The target is a BrnT family toxin from Pseudomonadota.

Target sequence: MRSSGFDWDAGNWPKCGKHGVSRQDIEALFDSVVTIVPAPERMRNEVRYIAVGANADQRNILVVFTFRQGGEGRAPLIRPISARYMREKERRYLEEEIARSQNR

Starting nanobody, numbered sequentially along the chain: QVQLQESGGGLVQAGGSLRLSCTASGRTLSLYIVGWFRQAPGKEREFVATVIWGTGVTDYADSVKGRFTISRDNAKNTVYLQMNSLKPEDTAVYYCAALDIRFSIKLEYFDYWGQGTQVTVSS

Here is the predicted structure of the unmutated complex.
Amino acid sequence: MRSSGFDWDAGNWPKCGKHGVSRQDIEALFDSVVTIVPAPERMRNEVRYIAVGANADQRNILVVFTFRQGGEGRAPLIRPISARYMREKERRYLEEEIARSQNR
Amino acid sequence: QVQLQESGGGLVQAGGSLRLSCTASGRTLSLYIVGWFRQAPGKEREFVATVIWGTGVTDYADSVKGRFTISRDNAKNTVYLQMNSLKPEDTAVYYCAALDIRFSIKLEYFDYWGQGTQVTVSS
């Protein structure tokens, strides 16, 4: 299986980093152990996910992302949409989604 | 947690077509990557095609690109592999497989496997 790459362009950067999470920390998150849950639908026709894990400073970050079709002959790309340090509201949503997944 | 059942294998002449199906039960597939692998006698199991269920994004092995098409039917919880322009080299047992993205984002770690369906391409 080919490893995943990232889809960055003017549509998502620097916007994705506006809450202070670096591009490097976003990318490194996907090389580590992460928890992924579905994101609440906020945009028409786009399925999004939430990835959560710790950055190098041991702070939990939350990245909303989707997948995009890779170029010719290439594996799918991860497209980060937004990133921030986790707040209580996101922690609760994550806990509820994990519980829901374990029931089925 | 998810059970996979393949069907649609058989014997076909070179140049022909065949459509495989894989129906999932136990869970909805919205958080899964689902795909097809194959294993010919005496060879390692190899990647054929995948679809990321939630987004519809696909990937193909170079050896099948342009000839095979993966698709999904959300209502039936079913993934298909349409195989066209078949070659004797496509002869293998074809396995449906699923990856739960909650536990790995690395697309190389599939955890759930069907029992396989035989595809034989005669020359």
């Amino acid at each position: 299986m080919r490893s995943s790459g990232f889809d960055w362009d003017a549509g998502n950067w620097p916007k994705c980093g506006k809450h202070g999470v670096s591009r490097q920390d976003i990318e490194a998150l996907f090389d580590s152990v992460v928890t992924i849950v579905p994101a609440p639908e906020r945009m028409r026709n786009e399925v999004r996910y939430i990835a959560v894990g710790a950055n190098a400073d041991q702070r939990n970050i939350l990245v909303v992302f989707t997948f995009r079709q890779g170029g010719e002959g290439r594996a799918p790309l991860i497209r980060p949409i937004s990133a921030r340090y986790m707040r209580e509201k996101e922690r609760r949503y994550l806990e509820e989604e994990i519980a829901r997944s374990q029931n089925r | 947690q998810v059970q996979l059942q393949e069907s649609g294998g058989g014997l076909v002449q070179a140049g022909g077509s065949l459509r495989l199906s894989c129906t999932a039960s136990g869970r909805t597939l919205s958080l899964y990557i689902v795909g097809w692998f194959r294993q010919a006698p005496g060879k390692e199991r190899e990647f054929v095609a995948t679809v990321i269920w939630g987004t519809g994004v696909t990937d193909y092995a170079d050896s099948v690109k342009g000839r095979f098409t993966i698709s999904r039917d959300n209502a039936k919880n079913t993934v298909y592999l349409q195989m066209n322009s078949l070659k004797p080299e496509d002869t293998a047992v074809y396995y449906c497989a699923a990856l739960d993205i909650r536990f790995s984002i690395k697309l190389e770690y599939f955890d759930y496997w069907g029992q396989g369906t035989q595809v034989t391409v005669s020359s």

All structures here are computed, so every effect on binding is a prediction rather than a measurement.

Problem: Binder L31, in CDR1, packs against target P38 and Y49, and F110, in CDR3, against target M1. Is L31G/F110P likely to gain or lose affinity?

Solution: It likely loses a great deal, and no reliable binding pose emerges. Glycine removes a hydrophobic contact and proline constrains the loop, so either could be responsible.

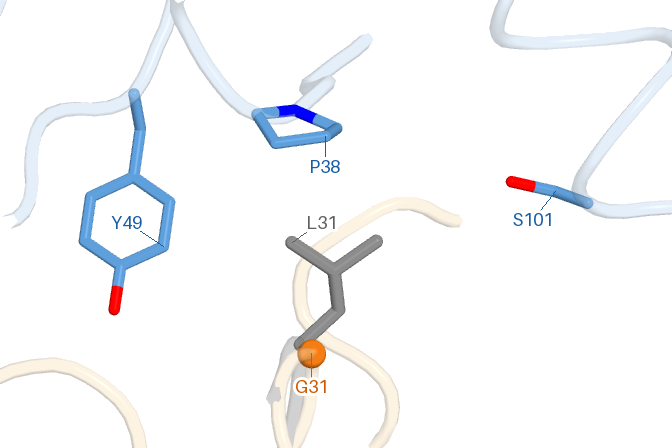
L31G, overlaid on the earlier pose by target P38, Y49 and S101, with the old side chain gray, the new orange and target residues blue. Here and below, any dashes link polar atoms that lie close in one sampled model; some don't hold up in repeat predictions, and the text doesn't count them.

Problem: CDR1's R27 hydrogen-bonds to the backbone of target S101 and R104. CDR2's V57 nestles against target F67, R68, Q69 and P76. Could R27N/V57F boost binding?

Solution: No, predicted binding falls sharply, with no convincing pose. Asparagine may lack arginine's reach, or phenylalanine may overfill valine's space.

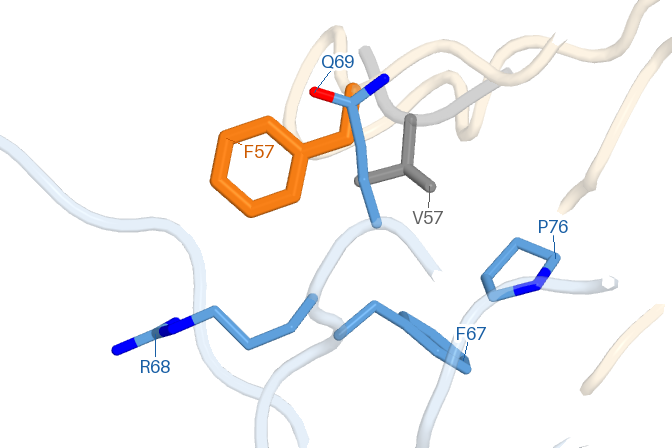
V57F with target F67, R68, Q69 and P76.

Problem: CDR2's G54 grazes target V47 and Y49. How does binding shift, if at all, with G54L?

Solution: It shifts far downward in the model, and the pose becomes uncertain. The loop probably needs glycine's small size or backbone freedom.

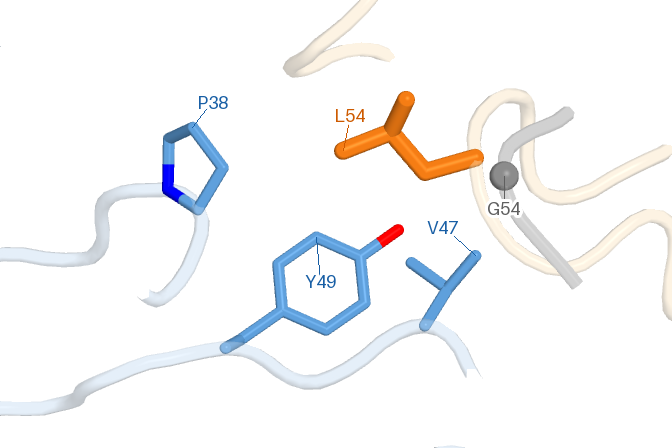
G54L with target P38, V47 and Y49.

Problem: Binder V57 and CDR3's I105 both rest on target F67. Assess whether V57A/I105S is likely to gain or lose affinity.

Solution: A heavy loss is likely, and the binder finds no dependable placement. Both edits strip away nonpolar surface, plausibly uncovering that aromatic ring.

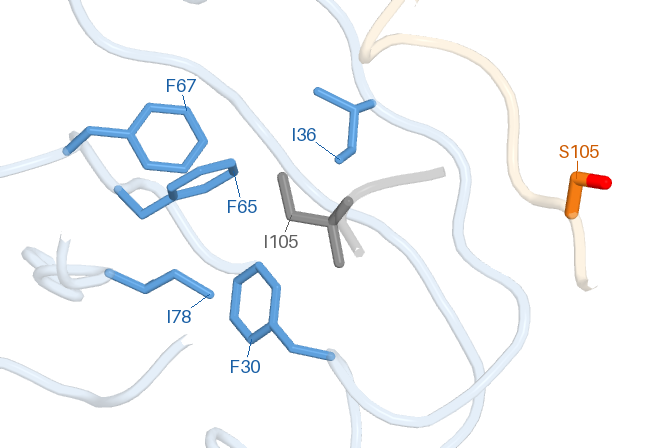
I105S, overlaid on the earlier pose by target F30, I36, F67 and I78.

Problem: Binder L31 contacts target P38 and Y49, while CDR3's L107 skims target M1 and R2. Could L31D/L107P strengthen binding?

Solution: No, it likely weakens it severely, leaving no clear pose. Aspartate puts charge against nonpolar rings, and proline removes a backbone hydrogen-bond donor; either may hurt.

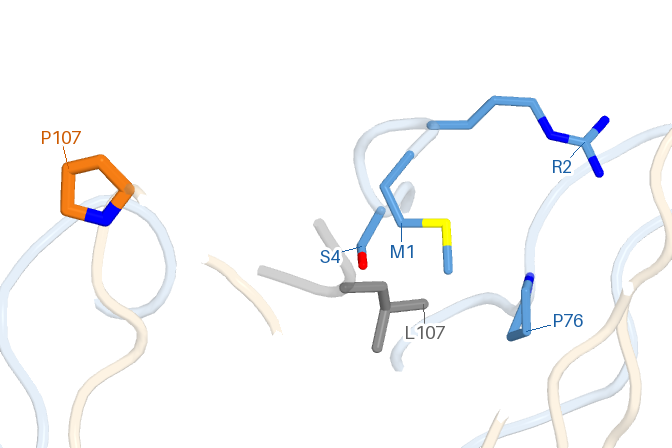
L107P, overlaid on the earlier pose by target M1, R2, S4 and P76.

Problem: CDR2's I52 lies against target F67 and P76, and CDR3's R102 hydrogen-bonds to target S101. Can you tell which way I52R/R102S moves binding?

Solution: Steeply downward, by prediction, with no trustworthy pose. Burying arginine in a hydrophobic patch could be costly, as could shortening R102.

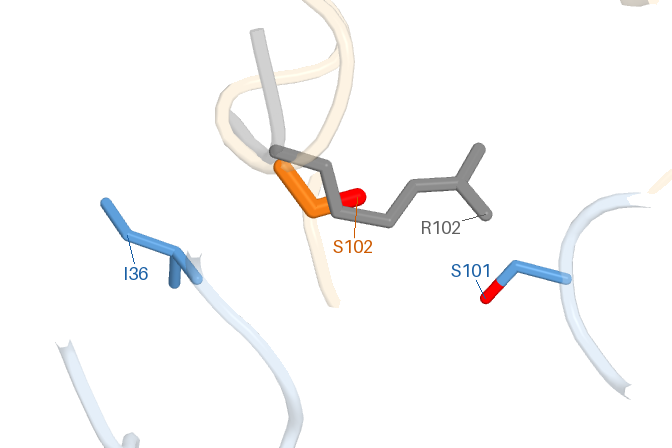
R102S, overlaid on the earlier pose by target I36 and S101.

Problem: CDR1's G26 brushes target R104, and binder V57 sits on the target's F67–P76 patch. Should G26E/V57N gain or lose affinity?

Solution: It is expected to lose much of it, and no pose is well supported. Polar asparagine may suit the patch poorly, though losing the flexible glycine could also matter.

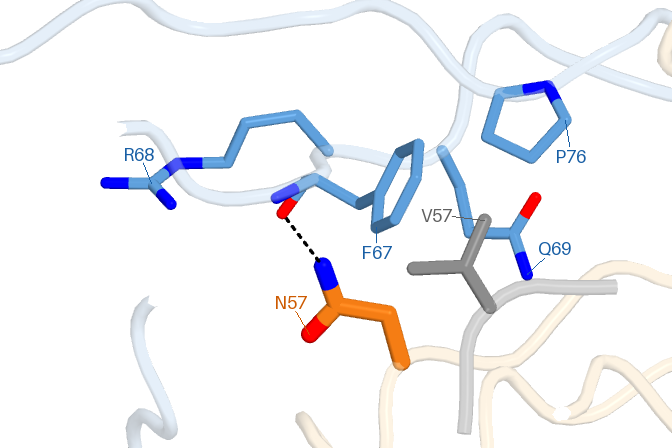
V57N with target F67, R68, Q69 and P76.

Problem: CDR1's S30 makes only glancing contact with target Y49. Could S30E boost affinity?

Solution: Yes, it likely does, and this mutant becomes the running best. E30 only grazes target P38 and Y49, while framework K65 gains a hydrogen bond to the backbone of target G73. The local contacts offer little explanation, so the benefit may be indirect.

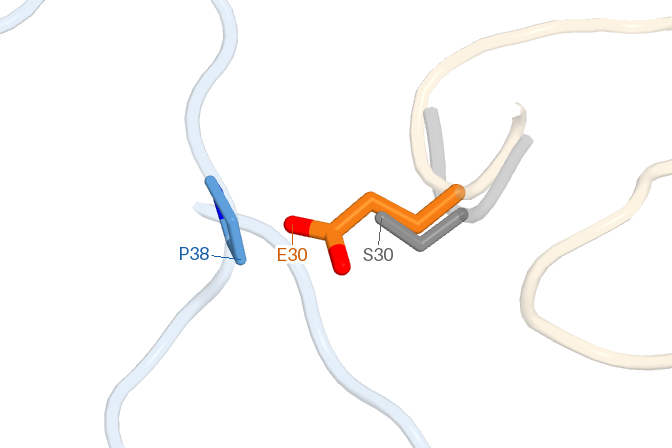
S30E with target P38.

Problem: In the running best, binder R27 just brushes target Q102, and L31 still meets target P38 and Y49. How does binding shift with R27V/L31M?

Solution: Predicted binding shifts upward, and both edits join the running best. V27 makes no lasting contact, but M31 reaches target I36 and V37 as well as P38 and Y49. Binder I52 lets go of target P76, and I101 of target I36. Flexible methionine plausibly fits this hydrophobic strand better, although its share of the gain is not isolated.

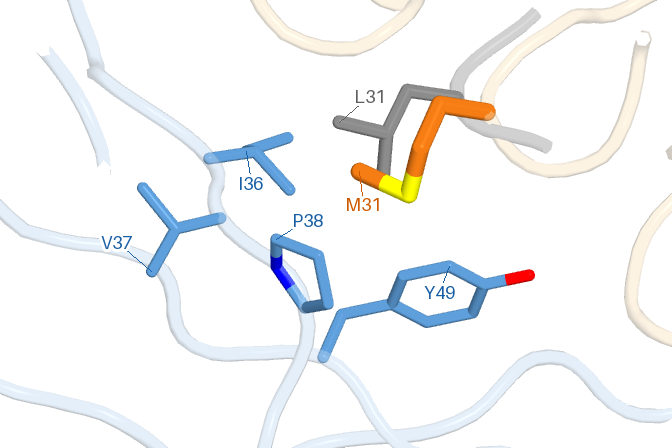
L31M with target I36, V37, P38 and Y49.

Problem: Binder M31 spans target I36 through P38 and Y49, and L107 now packs against target M1 and R2. Is M31L/L107R likely to gain or lose affinity?

Solution: A large loss is likely. L31 retreats to P38 and Y49, with binder I101 and R102 taking up target I36. R107 forms a backbone hydrogen bond with target M1 but brings positive charge close to target R2. Repulsion and reduced packing may both contribute.

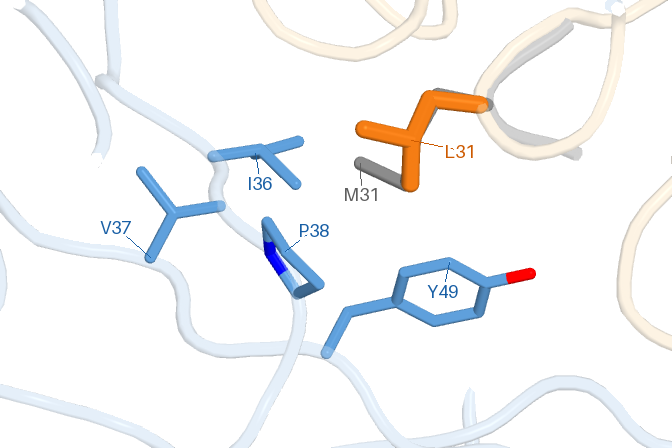
M31L with target I36, V37, P38 and Y49.

Problem: Binder G54 lightly touches target V47 and Y49, and CDR3's I101 leans on Y49. Could G54L/I101V improve binding?

Solution: No, modeled binding drops steeply and no pose is secure. G54L was damaging alone, so it may suffice to explain this, leaving valine's effect unknown.

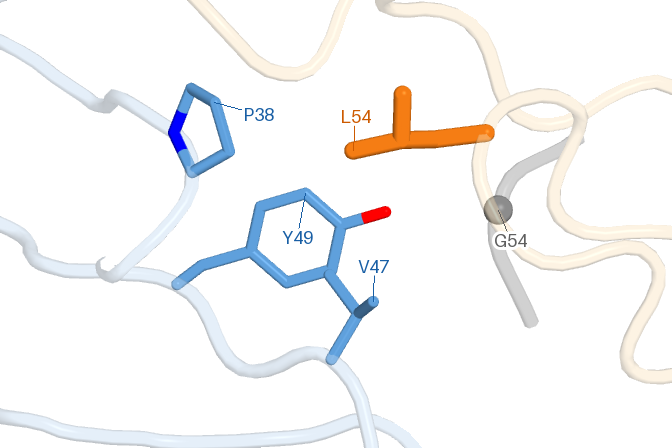
G54L with target P38, V47 and Y49.

Problem: CDR2's D59 forms a salt bridge with target R2 and lies against target A75 and P76. Binder I101 contacts target Y49. Where does D59S/I101L take binding?

Solution: Downward, the model predicts. S59 only skims target G73 through P76, while L101 adds target F67. Binder I52 regains target P76, and I105 trades target M1, including a backbone hydrogen bond, for target F30 and I36. The extra packing perhaps cannot repay the lost polar bonds.

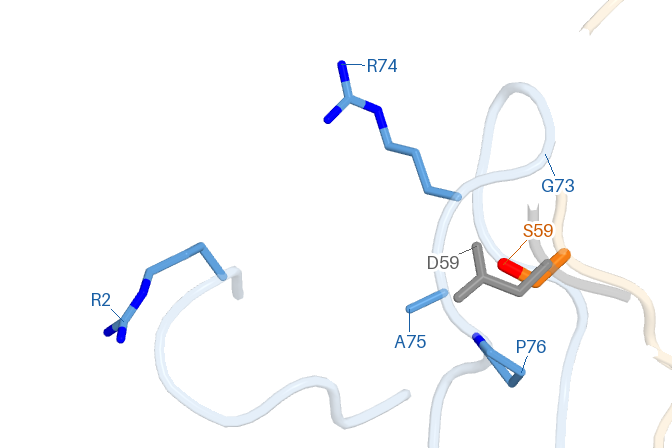
D59S with target R2, G73, R74, A75 and P76.

Problem: CDR3's K106 grazes target M1, F30 and D31, and L107 rests on target M1 and R2. Assess whether K106L/L107I should gain or lose affinity.

Solution: Likely neither; affinity probably holds, and the running best is unchanged. L106 brushes target M1 and S4, while I107 preserves the packing and hydrogen-bonds to M1, backbone to backbone. Isoleucine seems an adequate stand-in for leucine.

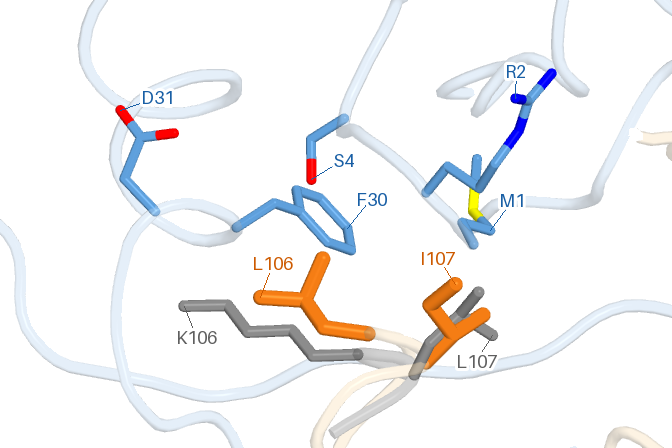
K106L/L107I with target M1, R2, S4, F30 and D31.

Problem: Binder M31 covers the target's I36–Y49 patch, and V57 its F67–P76 patch. Could M31N/V57N raise affinity?

Solution: No, it likely lowers it greatly, with no credible pose. Placing polar amides on two largely hydrophobic surfaces probably sacrifices packing and costs desolvation energy.

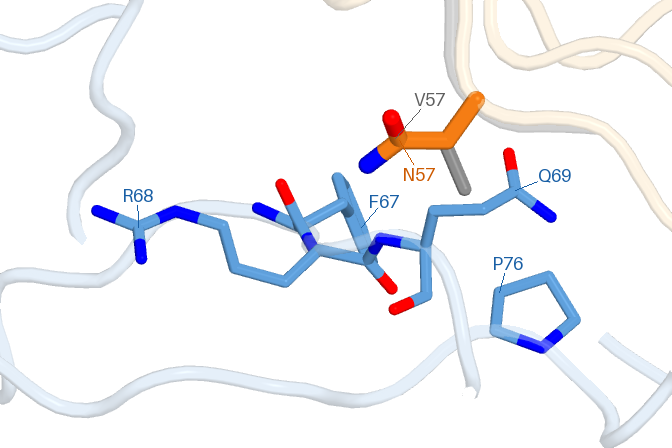
V57N, overlaid on the earlier pose by target F67, R68, Q69 and P76.

Problem: CDR2's T58 hydrogen-bonds to target Q69, partly through its backbone. Does binding shift with T58H?

Solution: It doesn't shift appreciably in the model, so the edit is set aside. H58 keeps those bonds and adds packing against Q69, while binder R102 slips off target S101. A backbone bond can survive a change of side chain, which may explain the tolerance.

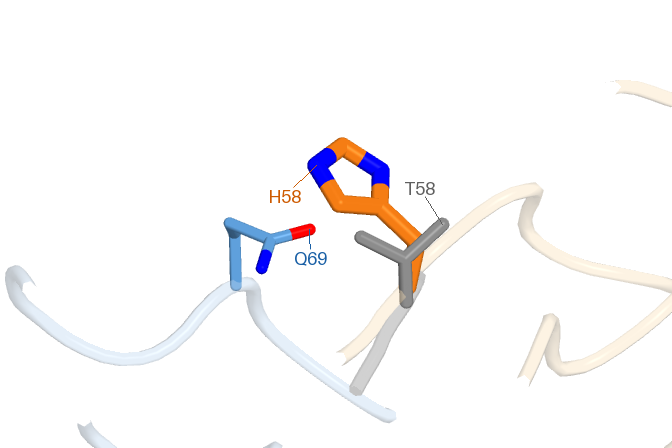
T58H with target Q69.

Problem: Binder R102 now shares a backbone hydrogen bond with target I36 and touches target S101. Is R102W likely to gain or lose affinity?

Solution: It likely loses substantially. W102 keeps the backbone bond, hydrogen-bonds to S101 and spreads over target V37, P38 and R104. However, framework F47 leaves target R2, and binder I105 loses its backbone bond to target M1. The bulky ring may gain local contacts by pulling the binder off the target's N-terminus.

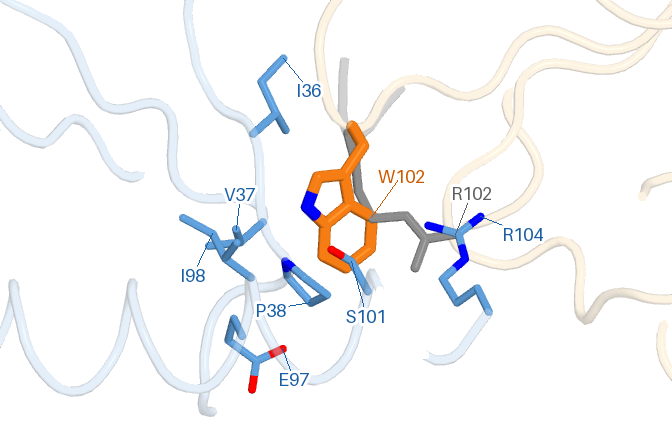
R102W with target I36, V37, P38, S101 and R104.

Problem: CDR2's T55 packs against target Y49 and F67, and binder I101 against Y49. Could T55V/I101H boost binding?

Solution: No, a major decline is predicted, and the pose is unresolved. Threonine's hydroxyl may support the loop, or histidine may fit isoleucine's spot poorly.

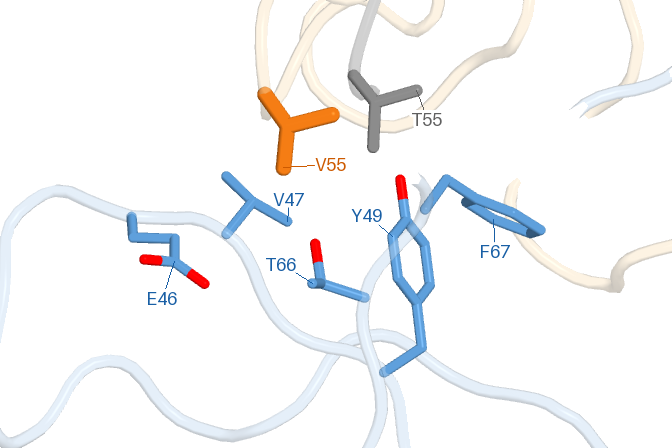
T55V with target V47, Y49, T66 and F67.

Problem: Binder V57 occupies the target's F67–P76 patch, while I105 contacts target M1 and bonds to its backbone. How does binding respond to V57E/I105Y?

Solution: Predicted binding falls a long way, without a settled pose. Glutamate would bury a charge, and tyrosine may crowd the target's N-terminus.

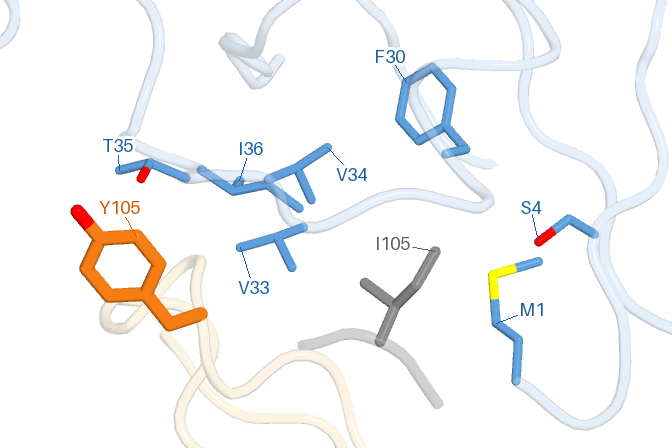
I105Y, overlaid on the earlier pose by target M1, S4, F30 and I36.

Problem: Binder T58 hydrogen-bonds to target Q69, and F110 no longer has a steady target contact. Should T58H/F110V gain or lose affinity?

Solution: It likely gains, and becomes the running best. H58 again keeps the bonds and packs against Q69, while V110 makes no consistent contact. Since T58H alone changed little, F110V seems to matter, by itself or in combination, but the contacts do not show why.

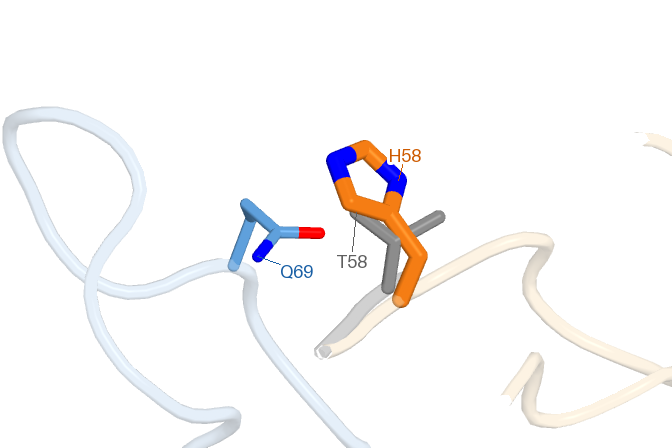
T58H with target Q69.

The best design overall carries R27V/S30E/L31M/T58H/F110V. It is predicted to bind far better than the starting nanobody, and its interface is modeled with confidence.

Its sequence: QVQLQESGGGLVQAGGSLRLSCTASGVTLEMYIVGWFRQAPGKEREFVATVIWGTGVHDYADSVKGRFTISRDNAKNTVYLQMNSLKPEDTAVYYCAALDIRFSIKLEYVDYWGQGTQVTVSS

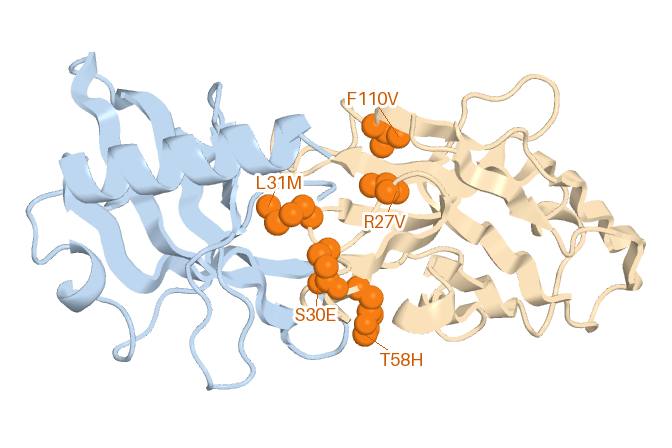
The final complex, with the target pale blue, the binder pale orange and side chains that differ from the start as orange spheres.

What does this target want from a binder? The predictions favor closely fitted hydrophobic side chains on two patches. Binder M31 covers target I36, V37, P38 and Y49, helped by I101 on Y49. Binder I52, T55 and V57 gather around target F67, with V57 also reaching P76. Every mutant replacing V57 fares much worse, though each carries a second edit.

At the target's N-terminus, the predictions favor an acidic D59 to pair with R2, supported by binder F47 and Y60, and aliphatic side chains at binder 105 and 107, whose backbones bond to M1. Binder H58, K65, R102 and K106 add hydrogen bonds to target Q69, G73, I36 and D31, respectively. At the edges, glutamate is favored at binder 30, and valine at 110 alongside H58.

The predictions argue against leucine in place of G54 and tryptophan at binder 102. More tentatively, they disfavor polar or charged side chains at binder 31, 52 and 57, proline in CDR3, and added positive charge beside target R2.